The starting design is a 94-residue helical minibinder set against an ABC transporter domain-containing protein from Bacilli, whose sequence here may represent a single domain.

Target: MEKIFQVKHLFYKVDETTILKDINLEIQKGKYITVVGPSGSGKSTLMRILASMISPTSGEVMFDGKSIETYDPISYRQKVSYAFQQPTLFGKTVRENLEFPFEVRKETVDEAKIIDYLKMVNLDESYIDKSVNDVSGGEKQRIALLRNLLFPPEVLITDEVTAGLDAENKEIVHKMLNQFNQRGLTILRVTHDETEISAATDKITIRKGELIND

Starting design: SEEREKEEEKVLNEVFNELYKAAKEYLKKDKKAKGEDDEKVFKEFLKSVFEIFERFIEKYKDKKPKKGYEQAMHYMMFYFGSDEVKKKIRKKIR

Structure prediction before any mutation:
Amino acid sequence: MEKIFQVKHLFYKVDETTILKDINLEIQKGKYITVVGPSGSGKSTLMRILASMISPTSGEVMFDGKSIETYDPISYRQKVSYAFQQPTLFGKTVRENLEFPFEVRKETVDEAKIIDYLKMVNLDESYIDKSVNDVSGGEKQRIALLRNLLFPPEVLITDEVTAGLDAENKEIVHKMLNQFNQRGLTILRVTHDETEISAATDKITIRKGELIND
Amino acid sequence: SEEREKEEEKVLNEVFNELYKAAKEYLKKDKKAKGEDDEKVFKEFLKSVFEIFERFIEKYKDKKPKKGYEQAMHYMMFYFGSDEVKKKIRKKIR
């Protein structure tokens, strides 16, 4: 299996506190990995380092065989995308949010694709013209995920993105993410949801800043 | 706390909308730019980003919603970012 991430001797310190302690990790391309551990364990910190949101104190992160420091930052973040727990929509309408990924890439907006993506998360085409203030928090989360996926990355990191969704809508998101994973998307899912954890086939456990062996 | 989380979300929404407006202006100008004007238009955009963060840091100096600023910074960096811009903004947030 081809490796998409290789992490070697990774440390992360804030002042005198060591948050991540000698992390060594390899992630295979196309895997759907669930990252677990208690609150404050460092799991989100590790994910944010992989997404290049923060820099490690020491150690090396290799993406596709190259240090992440050698990539053009914009190009890298289009390959490794991060979906936040707290969904934030900008502008006035859902449309503005879903057109933005096209605009940033200087591509013609493909409205049919946007509508197909809305339907994928159980939102009909009328949602495209709704005010951002007229969608629920759960709907905002699904729409924010679509921003990440309209142009699929190579890796998607999800940070508690099903928190606050009812069971039916969690299943909608799970089905969508599974479809992308089956097409080759590598997914790193940070979650505290017991159902997601118990269903996971591949897990990484972090406790007190360290990877835990089986 | 619940009150602090609401304040972080409020600041995130405000900053994010200002960054979105600046990004739209940049994209409009970048679409019309030719040759070396691309770099000038991008530098003007980065100046606007720094000014937006400076305004919000002053506006909320008593509350210091660091999480909100970090999330807004990452969203902006996701589409337009460089490590240099990220580092400069982080120094101002501290």

The binder rests mainly on its first and third helices. On helix 1, Phe16, Tyr20 and Leu27 cover a target surface running from Thr88 and Phe90 to Phe100 and Val104. On helix 3, His74 and Tyr75 lie against target Phe84, while binder Tyr79 and Phe80 meet target Phe100 and Val104. Helix 4 adds a salt bridge from Asp83 to target Arg77. All structures and binding changes described here come from a computational model, and none is measured. Each variant is built on the incumbent, the best design so far, and compared with it.

## Variant 1: p.Arg94Gly

The binder's last residue, Arg94, has no lasting contact with the target and is reduced to glycine. Predicted binding is essentially unchanged, so the starting design stays. Glycine makes no steady contact either, suggesting that this end contributes little.

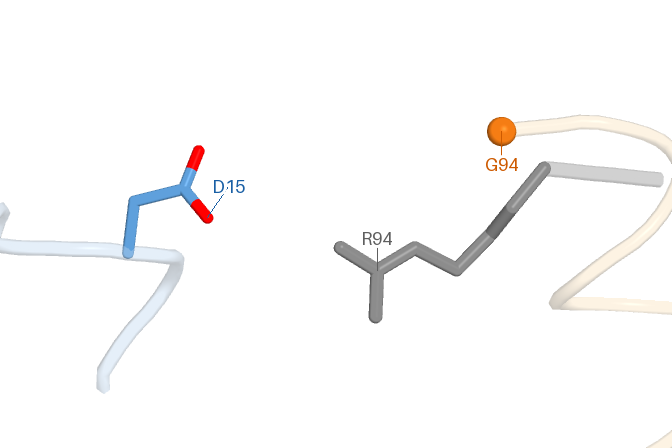
The p.Arg94Gly change is shown with target Asp15, with the old side chain in gray, the new residue in orange and the target in blue. In every panel, a dashed line is a polar contact in that particular model; some don't hold up in repeat predictions, and the text doesn't count them.

## Variant 2: p.Glu5Asp and p.Phe16Arg

Both changes fall on binder helix 1, where Glu5 has no steady partner and Phe16 lies against target Thr88 and Phe90. The pair is expected to hurt and is dropped. Asp5 remains unengaged, while Arg16 hydrogen-bonds to target Thr88 but leaves Phe90. Losing nonpolar cover over that ring is the likely cost, although neither change is isolated.

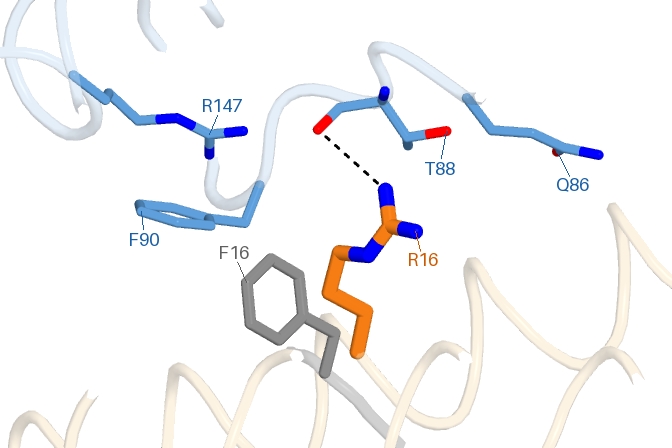
The p.Phe16Arg change is shown with target Gln86, Thr88, Phe90 and Arg147.

## Variant 3: p.Phe78Gln

Phe78, on binder helix 3, rests against target Arg77 and Ser81. With glutamine in its place, predicted binding is stronger, and this variant becomes the incumbent. Gln78 hydrogen-bonds to target Ser81 and the backbone of Tyr82, and binder Met77 gains contact with target Met53. An amide probably suits this strand because it satisfies polar groups that a phenyl ring can only cover.

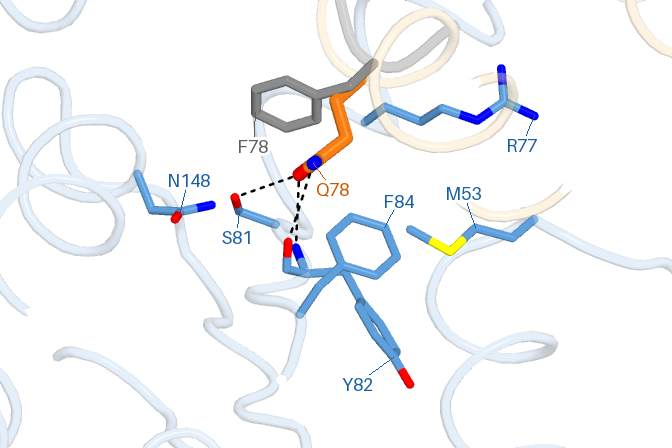
The p.Phe78Gln change appears with target Met53, Arg77, Ser81 and Tyr82.

## Variant 4: p.Asn17Thr and p.Lys24Phe

On binder helix 1, Asn17 hydrogen-bonds to the backbone of target Gly91, and Lys24 forms a salt bridge with target Glu103. Replacing both brings a large predicted loss, and neither change is kept. The model cannot place this binder reliably, so there are no new contacts to interpret. Threonine may be too short for the hydrogen bond, and phenylalanine cannot form the bridge, but their shares of the loss are unknown.

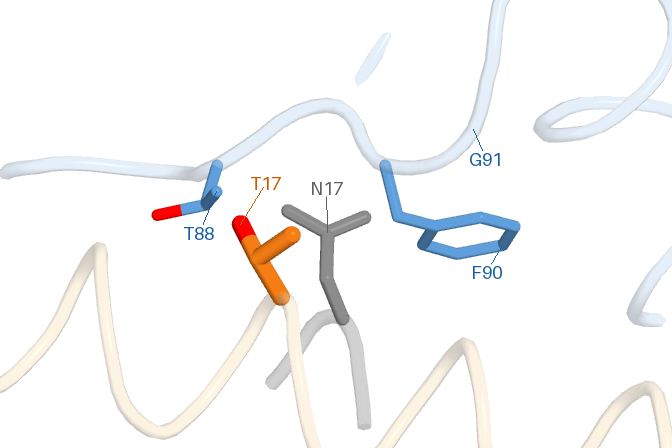
The p.Asn17Thr change is drawn with target Thr88, Phe90 and Gly91.

## Variant 5: p.Tyr20His and p.Gln78Met

Binder Tyr20 touches target Phe90, Gly91 and Phe100 and hydrogen-bonds to Glu96, while binder Gln78 bonds to target Ser81 and Tyr82. This variant is inferior by the score and is set aside. His20 still meets both target rings but loses Gly91 and Glu96, and Met78 only grazes the target. Both sites give up hydrogen bonds, so either could be responsible.

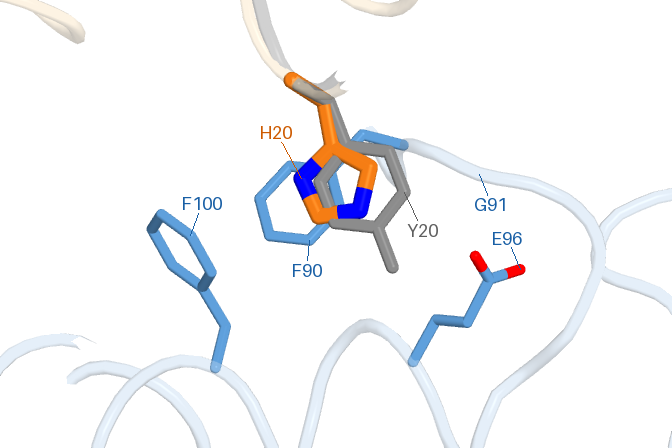
The p.Tyr20His change is shown with target Phe90, Gly91, Glu96 and Phe100.

## Variant 6: p.Arg94Lys

The binder's terminal Arg94, still without a steady partner, becomes lysine. The change is computed to be neutral and is not retained. Lysine also finds no lasting contact, which fits a position outside the interface.

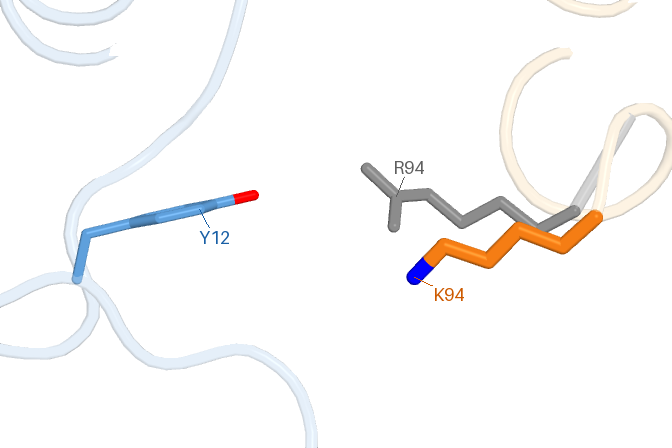
The p.Arg94Lys change appears with target Tyr12.

## Variant 7: p.Leu12Tyr and p.Gln78Met

Leu12 on binder helix 1 touches target Gln86, and binder Gln78 holds its hydrogen bonds to the target strand. Predicted binding is weaker with both replaced, so the incumbent stands. The new tyrosine shifts to target Thr88, Met78 makes only glancing contacts, and binder Met77 leaves target Met53. Two losses now share p.Gln78Met, which points toward the missing amide without isolating it.

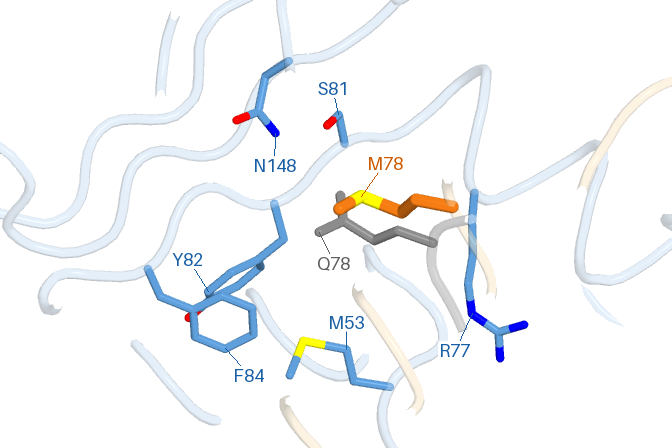
The p.Gln78Met change is drawn with target Arg77, Ser81, Tyr82 and Asn148.

## Variant 8: p.His74Phe and p.Tyr75Glu

These neighbors on binder helix 3 both touch target Phe84, and His74 also meets target Met53. Together the changes give a predicted gain, and both carry forward. Phe74 extends its contacts to target Ile54. Glu75 stays against target Phe84 and adds a hydrogen bond to Thr88 and a salt bridge to Arg147. Fuller hydrophobic cover, the new polar contacts or both could explain the gain.

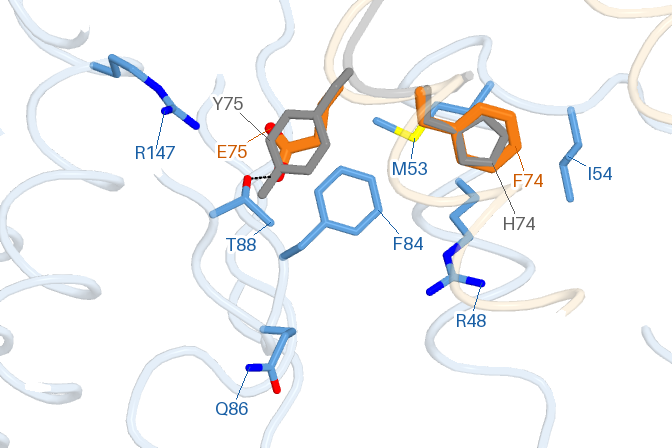
The p.His74Phe and p.Tyr75Glu changes are shown with target Met53, Ile54, Phe84, Thr88 and Arg147.

## Variant 9: p.Glu9Asp and p.Lys24Glu

On binder helix 1, Glu9 hydrogen-bonds to target Gln86, and Lys24 pairs with target Glu103. The combination is computed to be unfavorable and is discarded. The shorter Asp9 still touches its partner but loses the bond, while Glu24 puts a negative charge beside target Glu103. Turning attraction into repulsion is a plausible cause, though the lost bond may contribute.

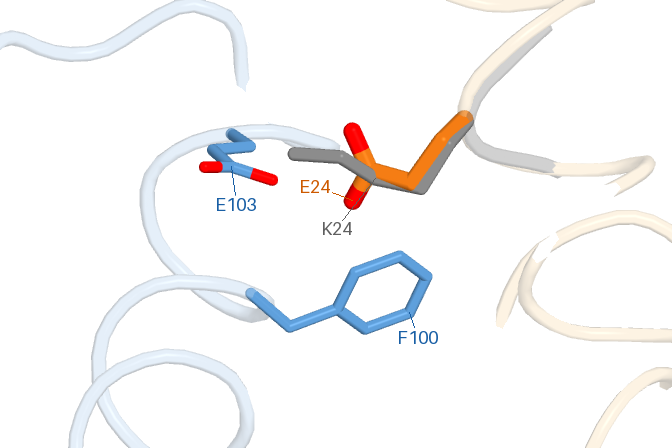
The p.Lys24Glu change appears with target Phe100 and Glu103.

## Variant 10: p.Lys86Arg

Lys86, on binder helix 4, sits near another positive charge, target Arg77. Arginine leaves predicted binding about level, so lysine stays. Arg86 lies against target Met53 and hydrogen-bonds to its backbone and to Ser55, yet the like charges remain close. The new bonds may only repay the cost of displacing water and ordering a long side chain.

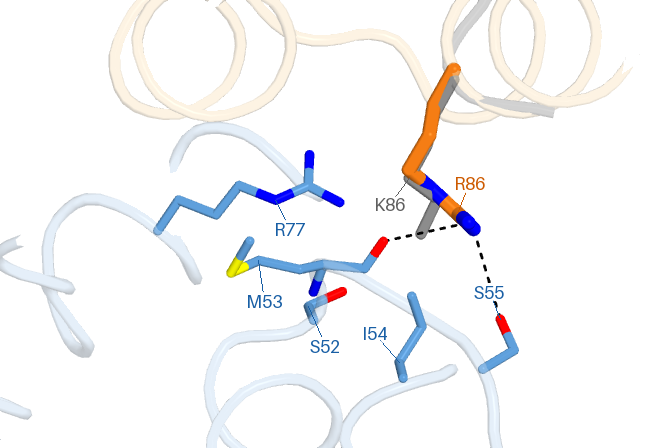
The p.Lys86Arg change is drawn with target Met53, Ser55 and Arg77.

## Variant 11: p.Phe16Met

Methionine replaces binder Phe16, which covers target Thr88 and Phe90. The variant is superior by the score and takes over as incumbent. Met16 keeps both partners, and the backbone of binder Gly81 gains a hydrogen bond to target Arg77. A flexible nonpolar chain may fit more easily than a rigid ring, but the local contacts do not settle this.

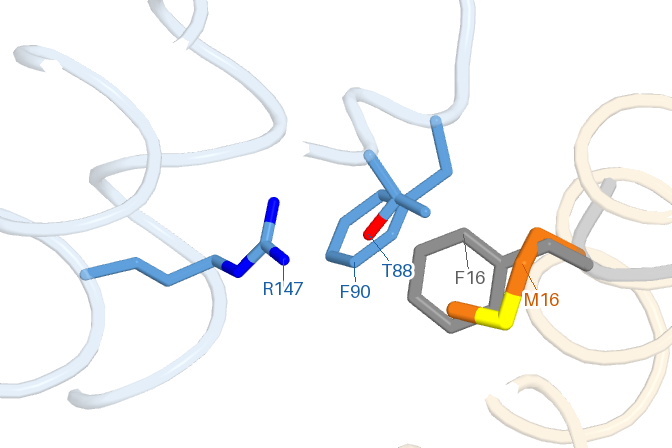
The p.Phe16Met change is shown with target Thr88, Phe90 and Arg147.

## Variant 12: p.Asn17Tyr and p.Phe74Val

Binder Asn17 bonds to the backbone of target Gly91, and binder Phe74 spans target Met53, Ile54 and Phe84. Predicted binding is far weaker after the two changes, and both are rejected. Tyr17 touches target Gly91 without the hydrogen bond, and the smaller Val74 no longer reaches target Ile54. As in variant 4, a large loss accompanies removal of Asn17, suggesting that its bond matters, although a second change clouds each case.

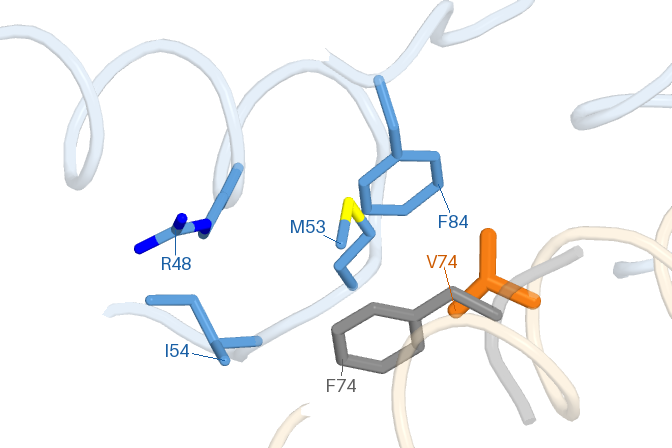
The p.Phe74Val change appears with target Arg48, Met53, Ile54 and Phe84.

## Variant 13: p.Glu75Tyr

Binder Glu75, which contacts target Phe84, Thr88 and Arg147, returns to tyrosine. The score shows no clear difference, and glutamate is kept. Tyr75 lies against target Phe84 and Thr88 without the hydrogen bond or salt bridge, so packing may substitute for them. This hints that p.His74Phe mattered more in variant 8, though the binder has since changed at position 16.

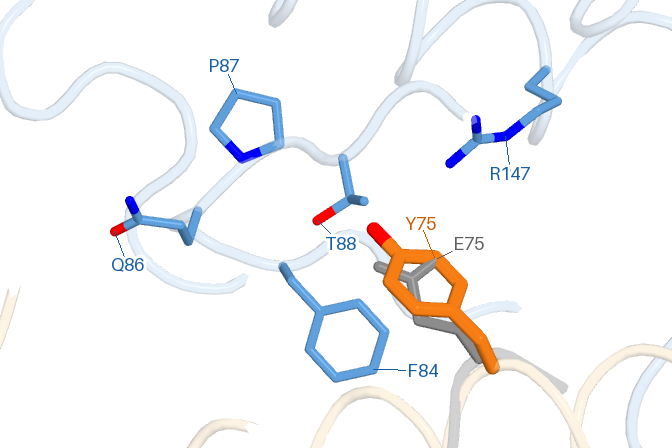
The p.Glu75Tyr change is drawn with target Phe84, Thr88 and Arg147.

## Variant 14: p.Glu9Asn

Binder Glu9 touches and hydrogen-bonds to target Gln86. Asparagine here is expected neither to help nor to hurt, and the incumbent remains. Asn9 preserves both interactions, suggesting that the site does not need a negative charge.

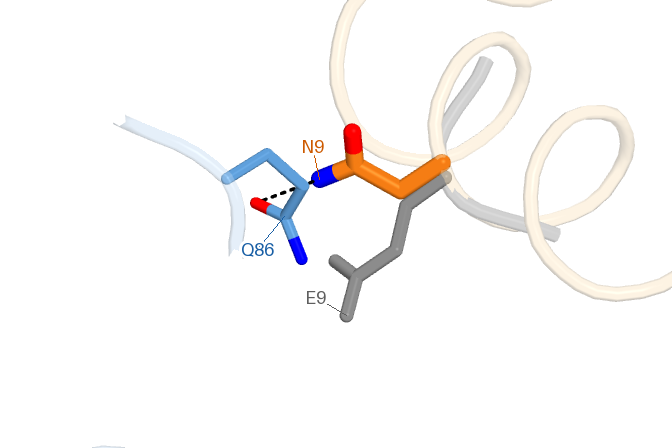
The p.Glu9Asn change is shown with target Gln86.

## Variant 15: p.Asp38Lys and p.Ser82Leu

Neither Asp38, on binder helix 2, nor Ser82, in the loop after helix 3, has a steady target contact. The pair is computed to be favorable and joins the incumbent. Leu82 finds no lasting partner, and Lys38 approaches a like charge, target Lys106. Binder Lys86 is no longer close to target Arg77, which may ease repulsion, but the contacts do not clearly explain the gain.

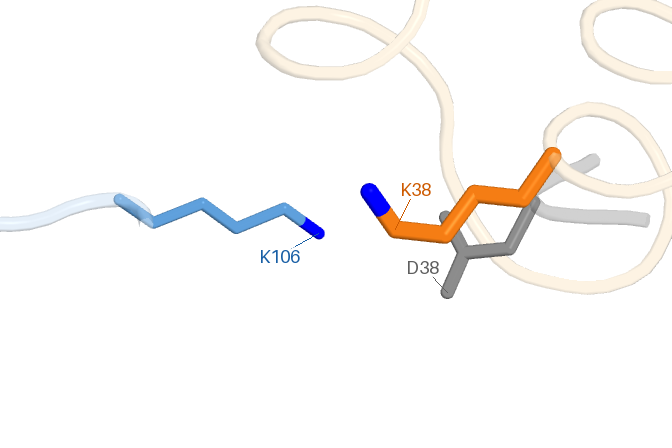
The p.Asp38Lys change appears with target Lys106.

## Variant 16: p.Leu12Met and p.Met77Trp

Binder Leu12 rests on target Gln86 and Thr88, and Met77 on binder helix 3 touches target Met53 and Arg77. The result is a predicted loss, so both stay as they were. Met12 gives up target Thr88, and Trp77 trades target Met53 for Ser52 while its backbone bonds to Arg77. Binder Phe74, Gly81 and Arg90 also lose contacts, so the bulky indole may be displacing its neighbors, though its effect is not isolated.

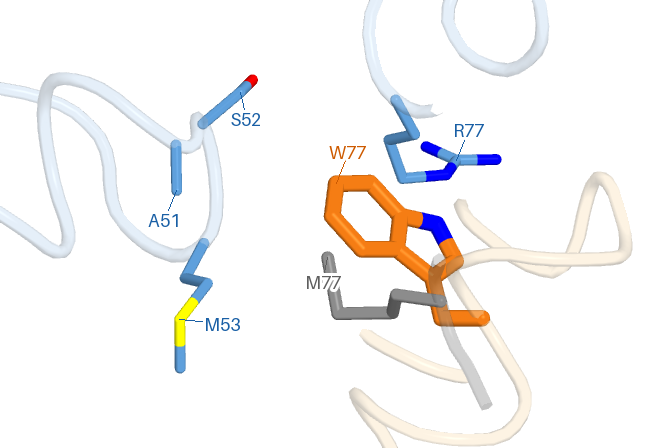
The p.Met77Trp change is drawn with target Ala51, Ser52, Met53 and Arg77.

## Variant 17: p.Phe74Trp

A larger ring replaces binder Phe74 over target Met53, Ile54 and Phe84. Predicted binding holds steady, and phenylalanine stays. Trp74 keeps those partners, reaches target Arg48 and hydrogen-bonds to the backbone of Met53. Losses elsewhere may offset this, since binder Gln78 stops packing against target Tyr82 and binder Arg90 loses its bond to target Tyr12.

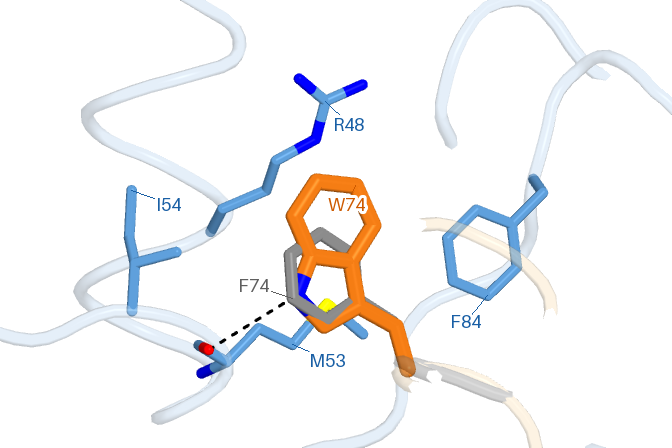
The p.Phe74Trp change is shown with target Arg48, Met53, Ile54 and Phe84.

## Variant 18: p.Phe74Lys and p.Lys86Tyr

Binder Phe74 covers the same hydrophobic patch, and binder Lys86 now bonds to the backbone of target Met53. The variant roughly ties by the score and is not adopted. Lys74 touches target Met53 and Phe84, with its charge near Arg48, while Tyr86 merely brushes target Met53 and Ile54. Lysine's hydrocarbon stem may partly stand in for a ring, or the two changes may compensate for each other.

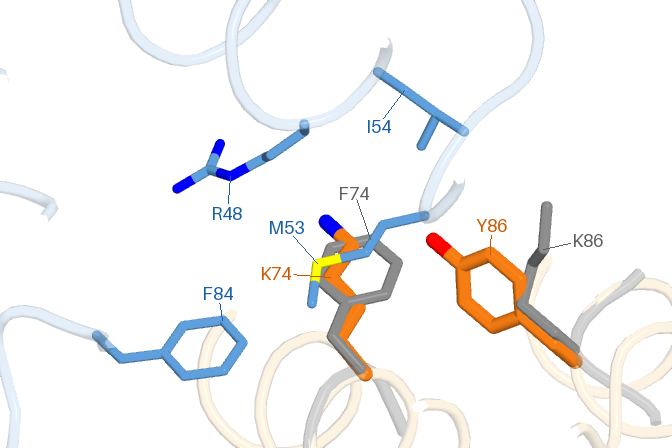
The p.Phe74Lys and p.Lys86Tyr changes appear with target Arg48, Met53, Ile54 and Phe84.

## The final design

The best design overall is variant 15, which carries p.Phe16Met, p.Asp38Lys, p.His74Phe, p.Tyr75Glu, p.Phe78Gln and p.Ser82Leu. Its predicted binding is far stronger than that of the start, and its interface is modelled with confidence.

Final design: SEEREKEEEKVLNEVMNELYKAAKEYLKKDKKAKGEDKEKVFKEFLKSVFEIFERFIEKYKDKKPKKGYEQAMFEMMQYFGLDEVKKKIRKKIR

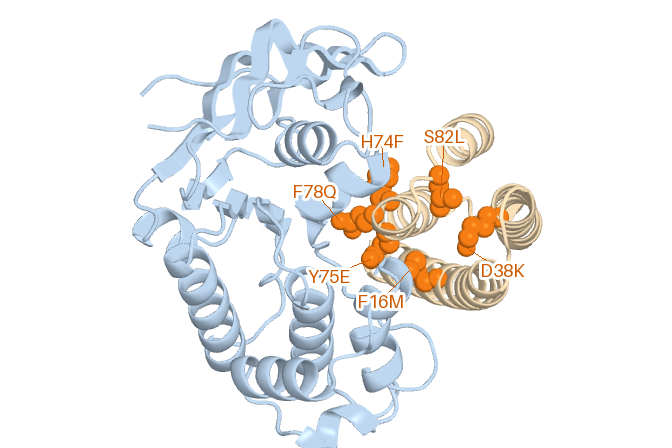
The final complex shows the target in pale blue and the binder in pale orange, with side chains that differ from the start as orange spheres.

## What the predictions favor

Along binder helix 1, the predictions favor nonpolar cover flanked by polar contacts. Methionine at 16 and tyrosine at 20 cover target Phe90, with the tyrosine also reaching Phe100 and Glu96. Asparagine at 17 bonds to the backbone of target Gly91, and lysine at 24 pairs with target Glu103. Either glutamate or asparagine at 9 serves target Gln86.

On binder helix 3, the clearest preference is glutamine at 78, which hydrogen-bonds to the target strand at Tyr82. Phenylalanine or tryptophan at 74 covers target Met53, Ile54 and Phe84, although lysine is tolerated alongside p.Lys86Tyr. Position 75 accepts glutamate or tyrosine, and methionine suits 77. Binder Tyr79 and Phe80 cover target Phe100 and Val104 but are never varied. Binder Lys38 and Leu82 are favored as a pair for unclear reasons, and position 94 appears indifferent.

The predicted losses all come from paired changes, so the cautions are inferences. For the binder, they argue against replacing Asn17, reversing or removing the charge at 24, placing arginine at 16, giving up hydrogen bonds at 20 or 78, and crowding 77 with a large ring.